# Exploring a minibinder's interface with a HAD hydrolase

The target is a haloacid dehalogenase (HAD) superfamily hydrolase from Lactobacillaceae.

Target sequence: MFKAVIFDMDGVLVNSEEFYFNRRMSYFEEKGLHPGSTDIHDYLGMSNNQVWAALVPDPEQRDVLRKDYLVYQDTHPIDYSRFLNAGVVNLLKSLRTHGMAIGLASAGIYADIFRMLSECHIRPFFDQVLSGEAVPNNKPAPDIYVEISGKLGVEVGQCLVIEDSSNGIQAAKDAGMTTWAVDQAQYNVDQSRADRIVSGMDEIRKTLK

Starting binder: MTKEEILEKVAKMFKGPYNIKEFEKKGAKEIDELIKEEGLTPEEFEELIKELPYNEYYKAKYFFDAYEEKYLGR

Folding the sequences together gives this model.
Amino acid sequence: MFKAVIFDMDGVLVNSEEFYFNRRMSYFEEKGLHPGSTDIHDYLGMSNNQVWAALVPDPEQRDVLRKDYLVYQDTHPIDYSRFLNAGVVNLLKSLRTHGMAIGLASAGIYADIFRMLSECHIRPFFDQVLSGEAVPNNKPAPDIYVEISGKLGVEVGQCLVIEDSSNGIQAAKDAGMTTWAVDQAQYNVDQSRADRIVSGMDEIRKTLK
Amino acid sequence: MTKEEILEKVAKMFKGPYNIKEFEKKGAKEIDELIKEEGLTPEEFEELIKELPYNEYYKAKYFFDAYEEKYLGR
Repeated sequence: MFKAVIFDMDGVLVNSEEFYFNRRMSYFEEKGLHPGSTDIHDYLGMSNNQVWAALVPDPEQRDVLRKDYLVYQDTHPIDYSRFLNAGVVNLLKSLRTHGMAIGLASAGIYADIFRMLSECHIRPFFDQVLSGEAVPNNKPAPDIYVEISGKLGVEVGQCLVIEDSSNGIQAAKDAGMTTWAVDQAQYNVDQSRADRIVSGMDEIRKTLK
Repeated sequence: MTKEEILEKVAKMFKGPYNIKEFEKKGAKEIDELIKEEGLTPEEFEELIKELPYNEYYKAKYFFDAYEEKYLGR
């Protein structure tokens, strides 16, 4: 049925969103500053620009704090190996055994993608890796999914996308692809456009048999 | 080349990939050639690229890992 599976990174391969939120909260606490909200639900599904606008409504203060946060970020990195979602390796092995093409399409930058692939020891599984920085319009535009299906040599109707976010699901659906969403009900993410909601990687593996 | 020239060359070595497996092969080959041309050990090269900024470092590290796998059997 499917000839390719295309994974999002954050919220799908790695549970990184909660770490990124907590790191921002720690930064504000250490500076003695109050973020716009301490509720993760007020930031989920937002672009980095939207998150910072919500964190710091005043544009001049935002520019200063955002630049300073890059230093904090560099000195408080995520260890991706500790956040790899359960069942990812087993799913990737199963896809290889069944001769499926495997892609990674992330809104993030190549450096973060490459670091995750290295730290989690999953680099060899991927036939194509594409960053949002390499396409004209990032998610929710379909560009990244259209481009990666072309690089995989698989028609859009034969691609399965694994996503979690409203923006990512929209991108995949607008690209004409079947899209399964990893359940994010606890964060109140709108996943209604997905063709199926799955509990995790083991359900995906069992369903694709 | 000077240290700075080597780092500049490495930082420019890989534009966004069209096909990641082709770029892994090409990047591994280019690293092997550069190490040989400059008389470096793989360990000296790995230490040198740590001086690159974050974005360039992790791109170089990705291709260095491919080099180690292909040319050093690691």

All structures and outcomes here are computed predictions, unconfirmed by experiment.

## Polar contacts around target Arg123 and Arg115

Binder Glu69, in helix 4, forms a salt bridge with target Arg123. Is the Glu69Trp mutant predicted to bind worse than the starting binder?

Prediction: Yes, worse, so the starting binder remains the working design. Tryptophan lies against Arg123, but that contact probably cannot make up for the lost charge pairing.

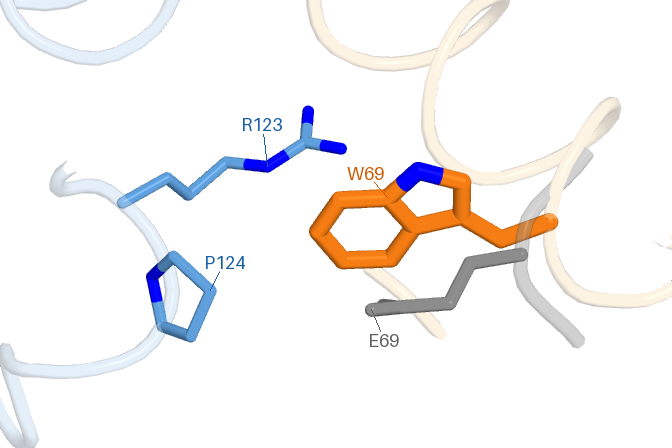
Glu69Trp beside target Arg123 and Pro124, with the old side chain gray, the new one orange and target residues blue. Only one of the repeated predictions is pictured each time, with dashes for its possible hydrogen bonds; a bond that most other predictions lack is treated as absent in the text.

Does modelled binding rise after Asn19Arg, Ile20Gln and Glu24Asp? Loop residue Asn19 and the Ile20 backbone hydrogen-bond to target Gln128. In helix 2, Ile20 rests on target Phe114, Gln128 and Val129, while Glu24 pairs with target Arg123.

Prediction: No, it falls. Arg19 finds no steady partner, Gln20 only grazes Val129, and the shorter Asp24 hardly reaches Arg123. Any of these losses could contribute.

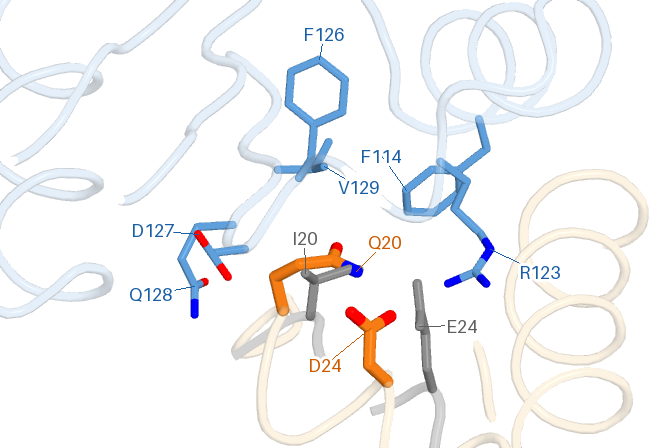
Ile20Gln and Glu24Asp near target Phe114, Arg123, Gln128 and Val129.

How does Pro17Thr with Tyr54Glu fare? Loop residue Pro17 brushes target Tyr110. Tyr54, in helix 4, touches target Ala111 and hydrogen-bonds to target Asp112 and Arg115.

Prediction: It fares far worse, with no reliable placement on the target. Putting a negative charge near Asp112 is one possible cause.

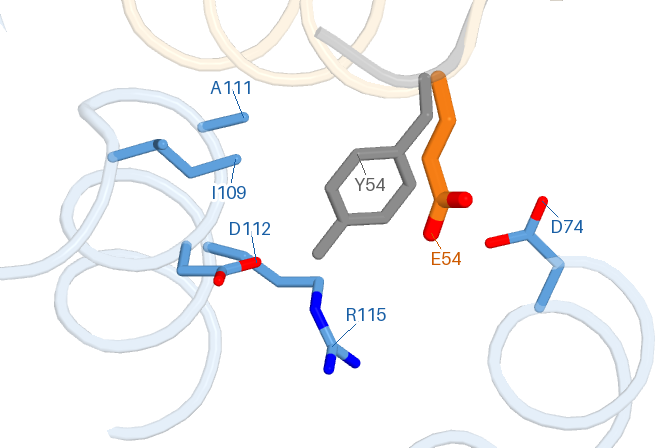
Tyr54Glu, overlaid on the earlier pose, near target Ala111, Asp112 and Arg115.

Is the mutant with Asn19Gly, Glu24Trp and Asp65Thr expected to bind worse? The original residues make polar contacts with target Gln128, Arg123 and Ser118, respectively.

Prediction: Yes, far worse, and its position is uncertain. Disturbing these scattered contacts together may leave too little to orient the binder.

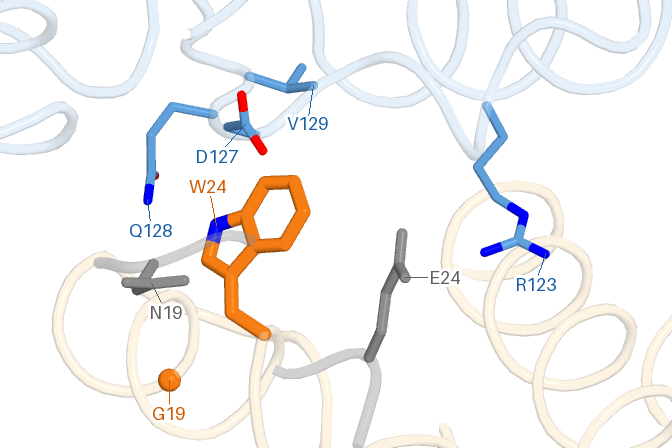
Glu24Trp and Asn19Gly, overlaid on the earlier pose, near target Arg123 and Gln128.

## Helix 4 and the surface around target Phe114

Does predicted binding rise after Lys59Tyr and Asp65Glu? In helix 4, Lys59 leans on target Phe114 and Asp65 hydrogen-bonds to target Ser118.

Prediction: Yes, it rises, and both replacements enter the working design. Tyr59 contacts target Tyr110 as well as Phe114, while Glu65 keeps the hydrogen bond and also nestles against Ser118. An aromatic ring plausibly suits this aromatic patch, though the longer acid may also help.

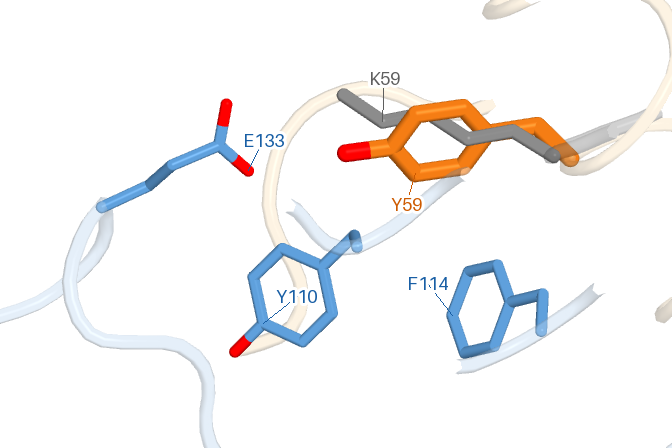
Lys59Tyr with target Tyr110, Phe114 and Glu133.

How do Tyr58Trp, Glu65Gln and Ala66Gln fare together? Along helix 4, Tyr58 contacts target Ala111 and Arg115, Glu65 bonds to target Ser118, and Ala66 skims target Arg123.

Prediction: They fare far worse than the working design. No dependable complex emerges, so contacts cannot show which replacement is responsible.

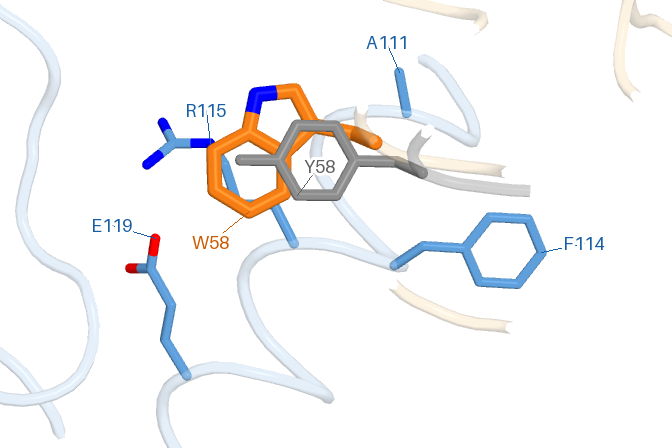
Tyr58Trp with target Ala111, Phe114, Arg115 and Glu119.

Is modelled binding worse with Tyr54Lys, Tyr59Val and Ala66Leu? Tyr54 engages target Ala111, Asp112 and Arg115, Tyr59 covers the aromatic patch, and Ala66 just reaches target Arg123.

Prediction: Yes, far worse. Lys54 only brushes target Asp74 and Pro77, Val59 trades target Tyr110 for Ala111, and Leu66 meets Arg123. Binder Ile20 also loses its backbone hydrogen bond. Removing the tyrosines probably costs more than the new packing returns.

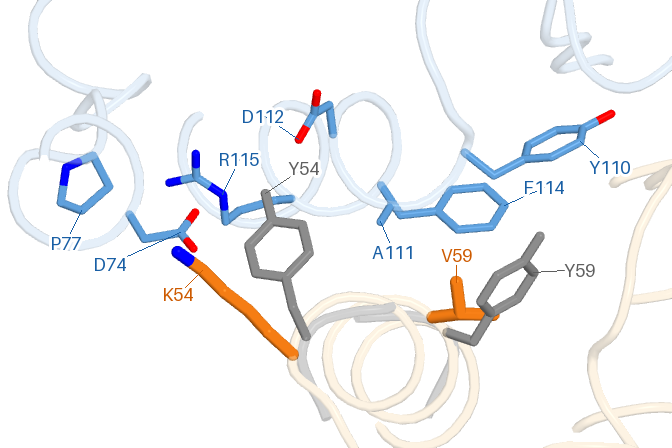
Tyr54Lys and Tyr59Val near target Tyr110, Asp112, Phe114 and Arg115.

Does computed binding rise with Ala66Trp alone, which enlarges a residue in slight contact with target Arg123?

Prediction: No, it falls sharply, and the binder cannot be placed with confidence. Tryptophan may simply be too bulky here.

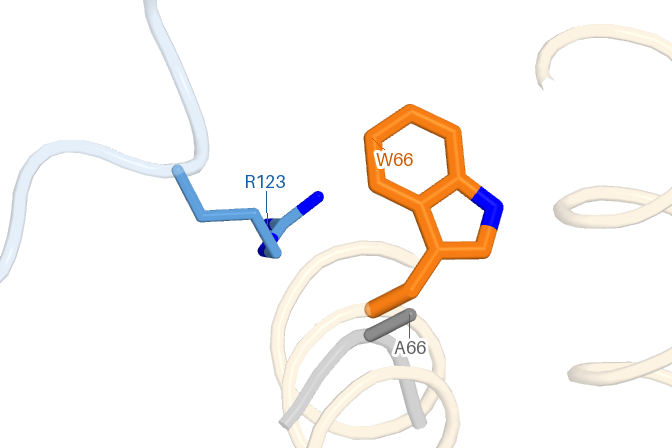
Ala66Trp beside target Arg123.

## Helix 2 and the binder's tyrosines

How does Lys21Arg with Tyr54Arg fare? Lys21, in helix 2, touches target Asp127 near the positively charged target Arg96. Tyr54 bonds to target Asp112 and Arg115.

Prediction: It fares far worse. Arg21 gains a salt bridge to Asp127 and hydrogen bonds to the target backbone, while Arg54 pairs with target Asp74 and Asp112. However, Arg21 sits near target Arg96 and Arg123, and Arg54 near Arg115. Repulsion and lost ring packing may outweigh the gains.

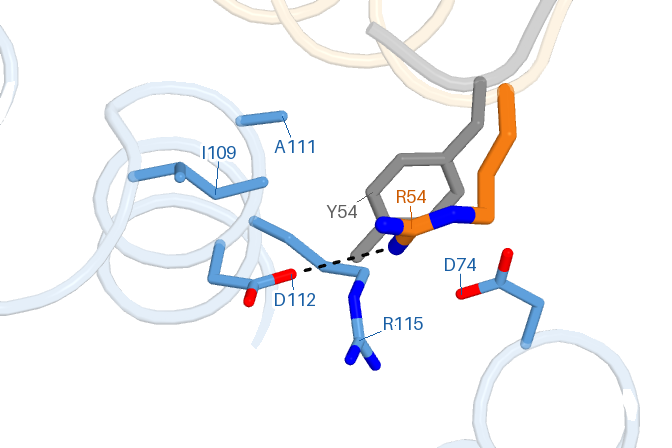
Tyr54Arg among target Asp74, Asp112 and Arg115.

Is the mutant with Ile20Val, Glu24Ile and Lys61Glu predicted to bind worse? Ile20 contacts target Phe114, Gln128 and Val129, Glu24 pairs with target Arg123, and Lys61, in helix 4, grazes target Ser118.

Prediction: Yes, far worse. Without a trustworthy arrangement of the two chains, the cause stays unresolved.

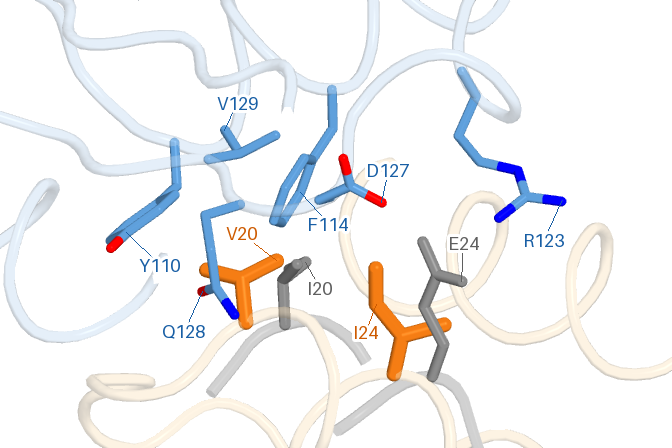
Ile20Val and Glu24Ile near target Phe114, Arg123 and Gln128.

Does modelled binding rise after Tyr54Phe, Tyr62Gly and Glu69Leu? Tyr54 bonds to target Asp112 and Arg115. Further along helix 4, Tyr62 lies against target Phe114 and Arg123, and Glu69 pairs with that arginine.

Prediction: No, it falls steeply. The binder shifts, and Phe54 touches target Pro77 and Arg115 without hydrogen bonds. Gly62 and Leu69 keep only faint contacts. The lost hydroxyl, ring and charge could each matter.

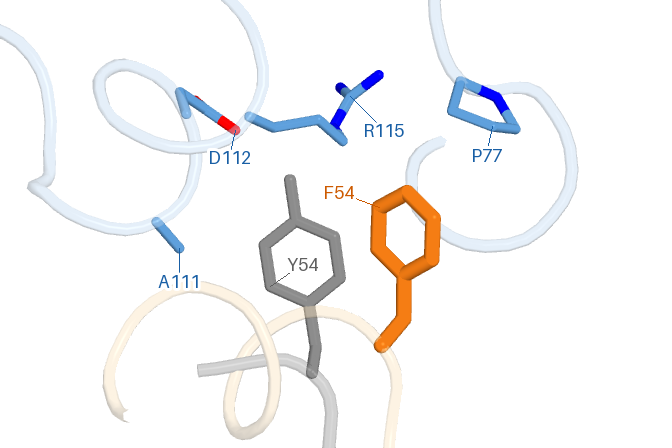
Tyr54Phe with target Pro77, Ala111, Asp112 and Arg115.

How do Pro17Lys, Tyr54Arg and Tyr62Asn fare? In the working design, Pro17 rests on target Tyr110, Tyr54 on target Ala111 and Arg115, and Tyr62 on target Phe114 and Arg123.

Prediction: They fare far worse, leaving the binder's placement unclear. Exchanging rings for flexible polar side chains probably removes useful packing.

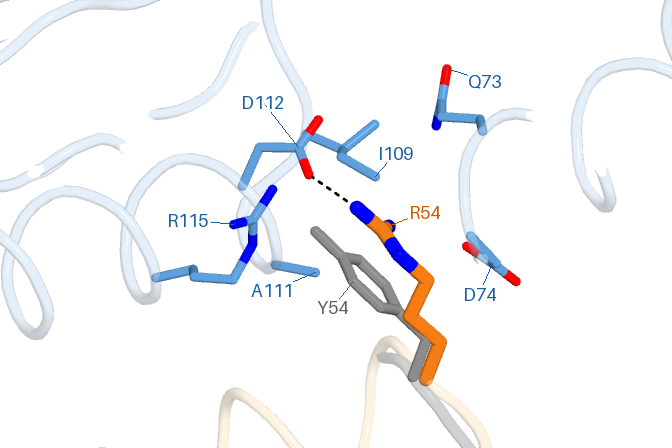
Tyr54Arg near target Asp74, Ala111, Asp112 and Arg115.

Is expected binding worse with Glu24Trp alone, which replaces a salt-bridge partner of target Arg123?

Prediction: Yes, worse. Trp24 settles against Arg123, and binder Ile20 loses its backbone bond to target Gln128. As at binder position 69, a large ring seems a poor substitute for glutamate.

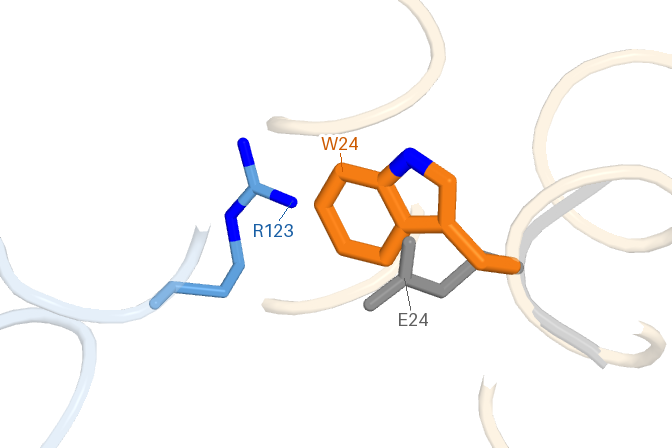
Glu24Trp beside target Arg123.

## The middle of helix 4

Does predicted binding rise with Tyr58Trp alone, where tyrosine contacts target Ala111 and Arg115?

Prediction: Yes, it rises, and Trp58 joins the working design. It keeps those partners and adds target Phe114 and Ser118, probably because the broader ring covers more surface. The earlier setback with this replacement therefore points to Glu65Gln, Ala66Gln or the combination.

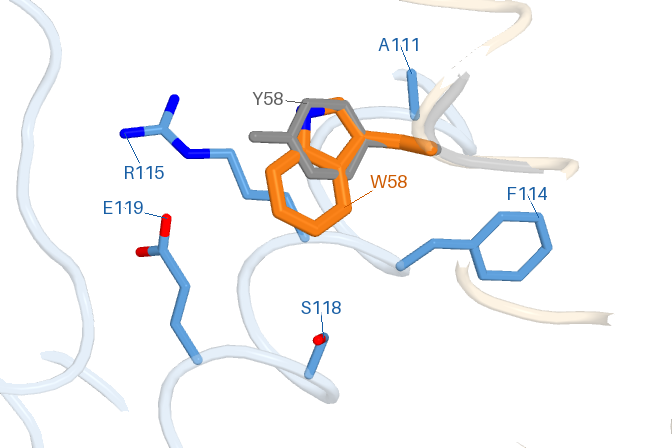
Tyr58Trp with target Ala111, Phe114, Arg115 and Ser118.

How do Asn55Gly, Lys61Arg and Tyr62Leu fare? Asn55 touches target Ala111, Lys61 skims target Ser118, and Tyr62 spans target Phe114 and Arg123.

Prediction: They fare far worse. Gly55 nearly loses Ala111, Arg61 stays peripheral, and Leu62 keeps the tyrosine's partners. Binder Ile20 and Lys21 lose hydrogen bonds to the target. Glycine may loosen the helix, or leucine may fit less closely.

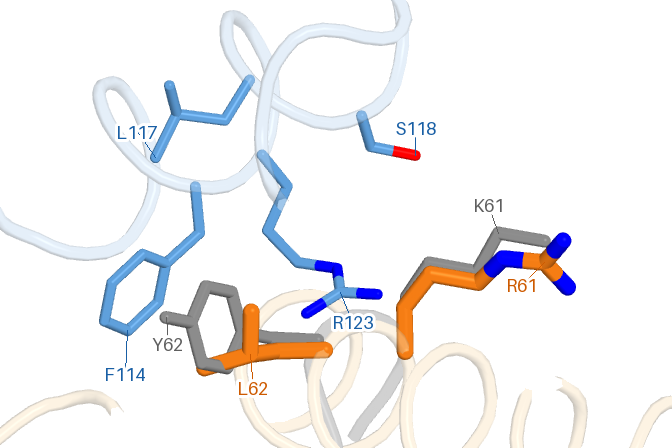
Tyr62Leu and Lys61Arg near target Phe114, Leu117, Ser118 and Arg123.

## The loop before helix 2 and the end of helix 4

Is computed binding worse with Asn19Asp, Ile20Val and Ala66Val? Asn19 and Ile20 bond to target Gln128, Ile20 also touches target Phe114, and Ala66 grazes target Arg123.

Prediction: No, it is better, and all three are kept. Asp19 forms a salt bridge with target Lys151, Val20 contacts target Tyr110 and Phe114, and Val66 fits against Arg123. Together these gains apparently outweigh losing the Gln128 hydrogen bonds and binder Glu24's salt bridge.

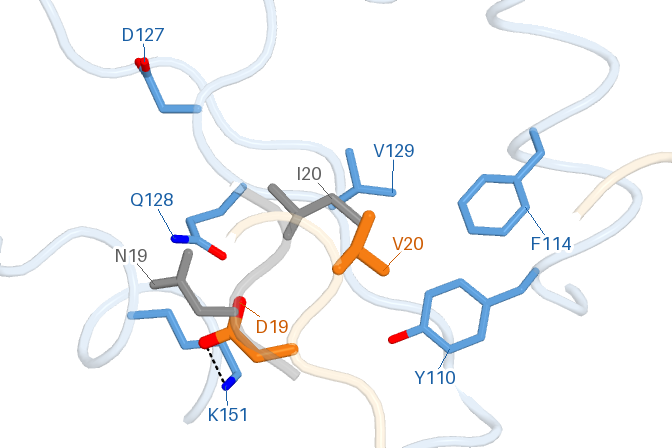
Ile20Val and Asn19Asp near target Tyr110, Phe114, Gln128 and Lys151.

How do Gly16Asn and Pro17Val in the loop fare alongside Tyr71Phe in helix 4? None of these positions now has a steady target partner.

Prediction: They fare better and enter the working design. The new residues make no lasting target contacts either, so contacts do not explain the gain.

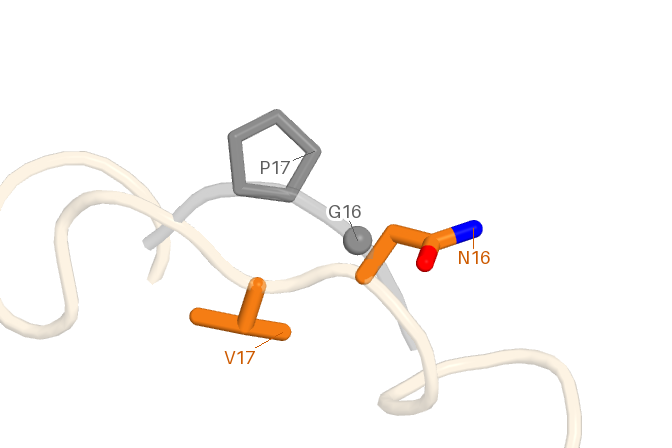
Pro17Val and Gly16Asn, with the old binder overlaid on the new pose and no target residue close enough to draw.

## The whole interface

This last mutant is the best overall, predicted to bind far better than the start. It carries Gly16Asn, Pro17Val, Asn19Asp, Ile20Val, Tyr58Trp, Lys59Tyr, Asp65Glu, Ala66Val and Tyr71Phe.

Final binder: MTKEEILEKVAKMFKNVYDVKEFEKKGAKEIDELIKEEGLTPEEFEELIKELPYNEYWYAKYFFEVYEEKFLGR

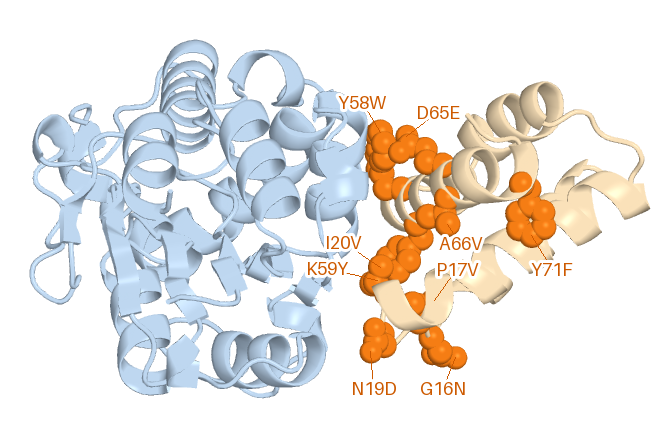
The final complex, with the target pale blue, the binder pale orange and changed side chains as orange spheres.

The predictions favor an aromatic face on binder helix 4, with Tyr54, Trp58, Tyr59 and Tyr62 covering target Tyr110, Ala111, Phe114 and Arg115, and Tyr54 also hydrogen-bonding to target Asp112. Of the retained replacements, only Tyr58Trp is tested alone.

Around that face, they favor compact valines at binder positions 20 and 66, Asn55 against target Ala111, and Lys21 against target Asp127. Acids at binder positions 19, 65 and 69 meet target Lys151, Ser118 and Arg123, respectively.

They disfavor tryptophan at binder positions 24, 66 and 69. Replacing Tyr54 or Tyr62 also looks costly, although that evidence comes only from combined replacements.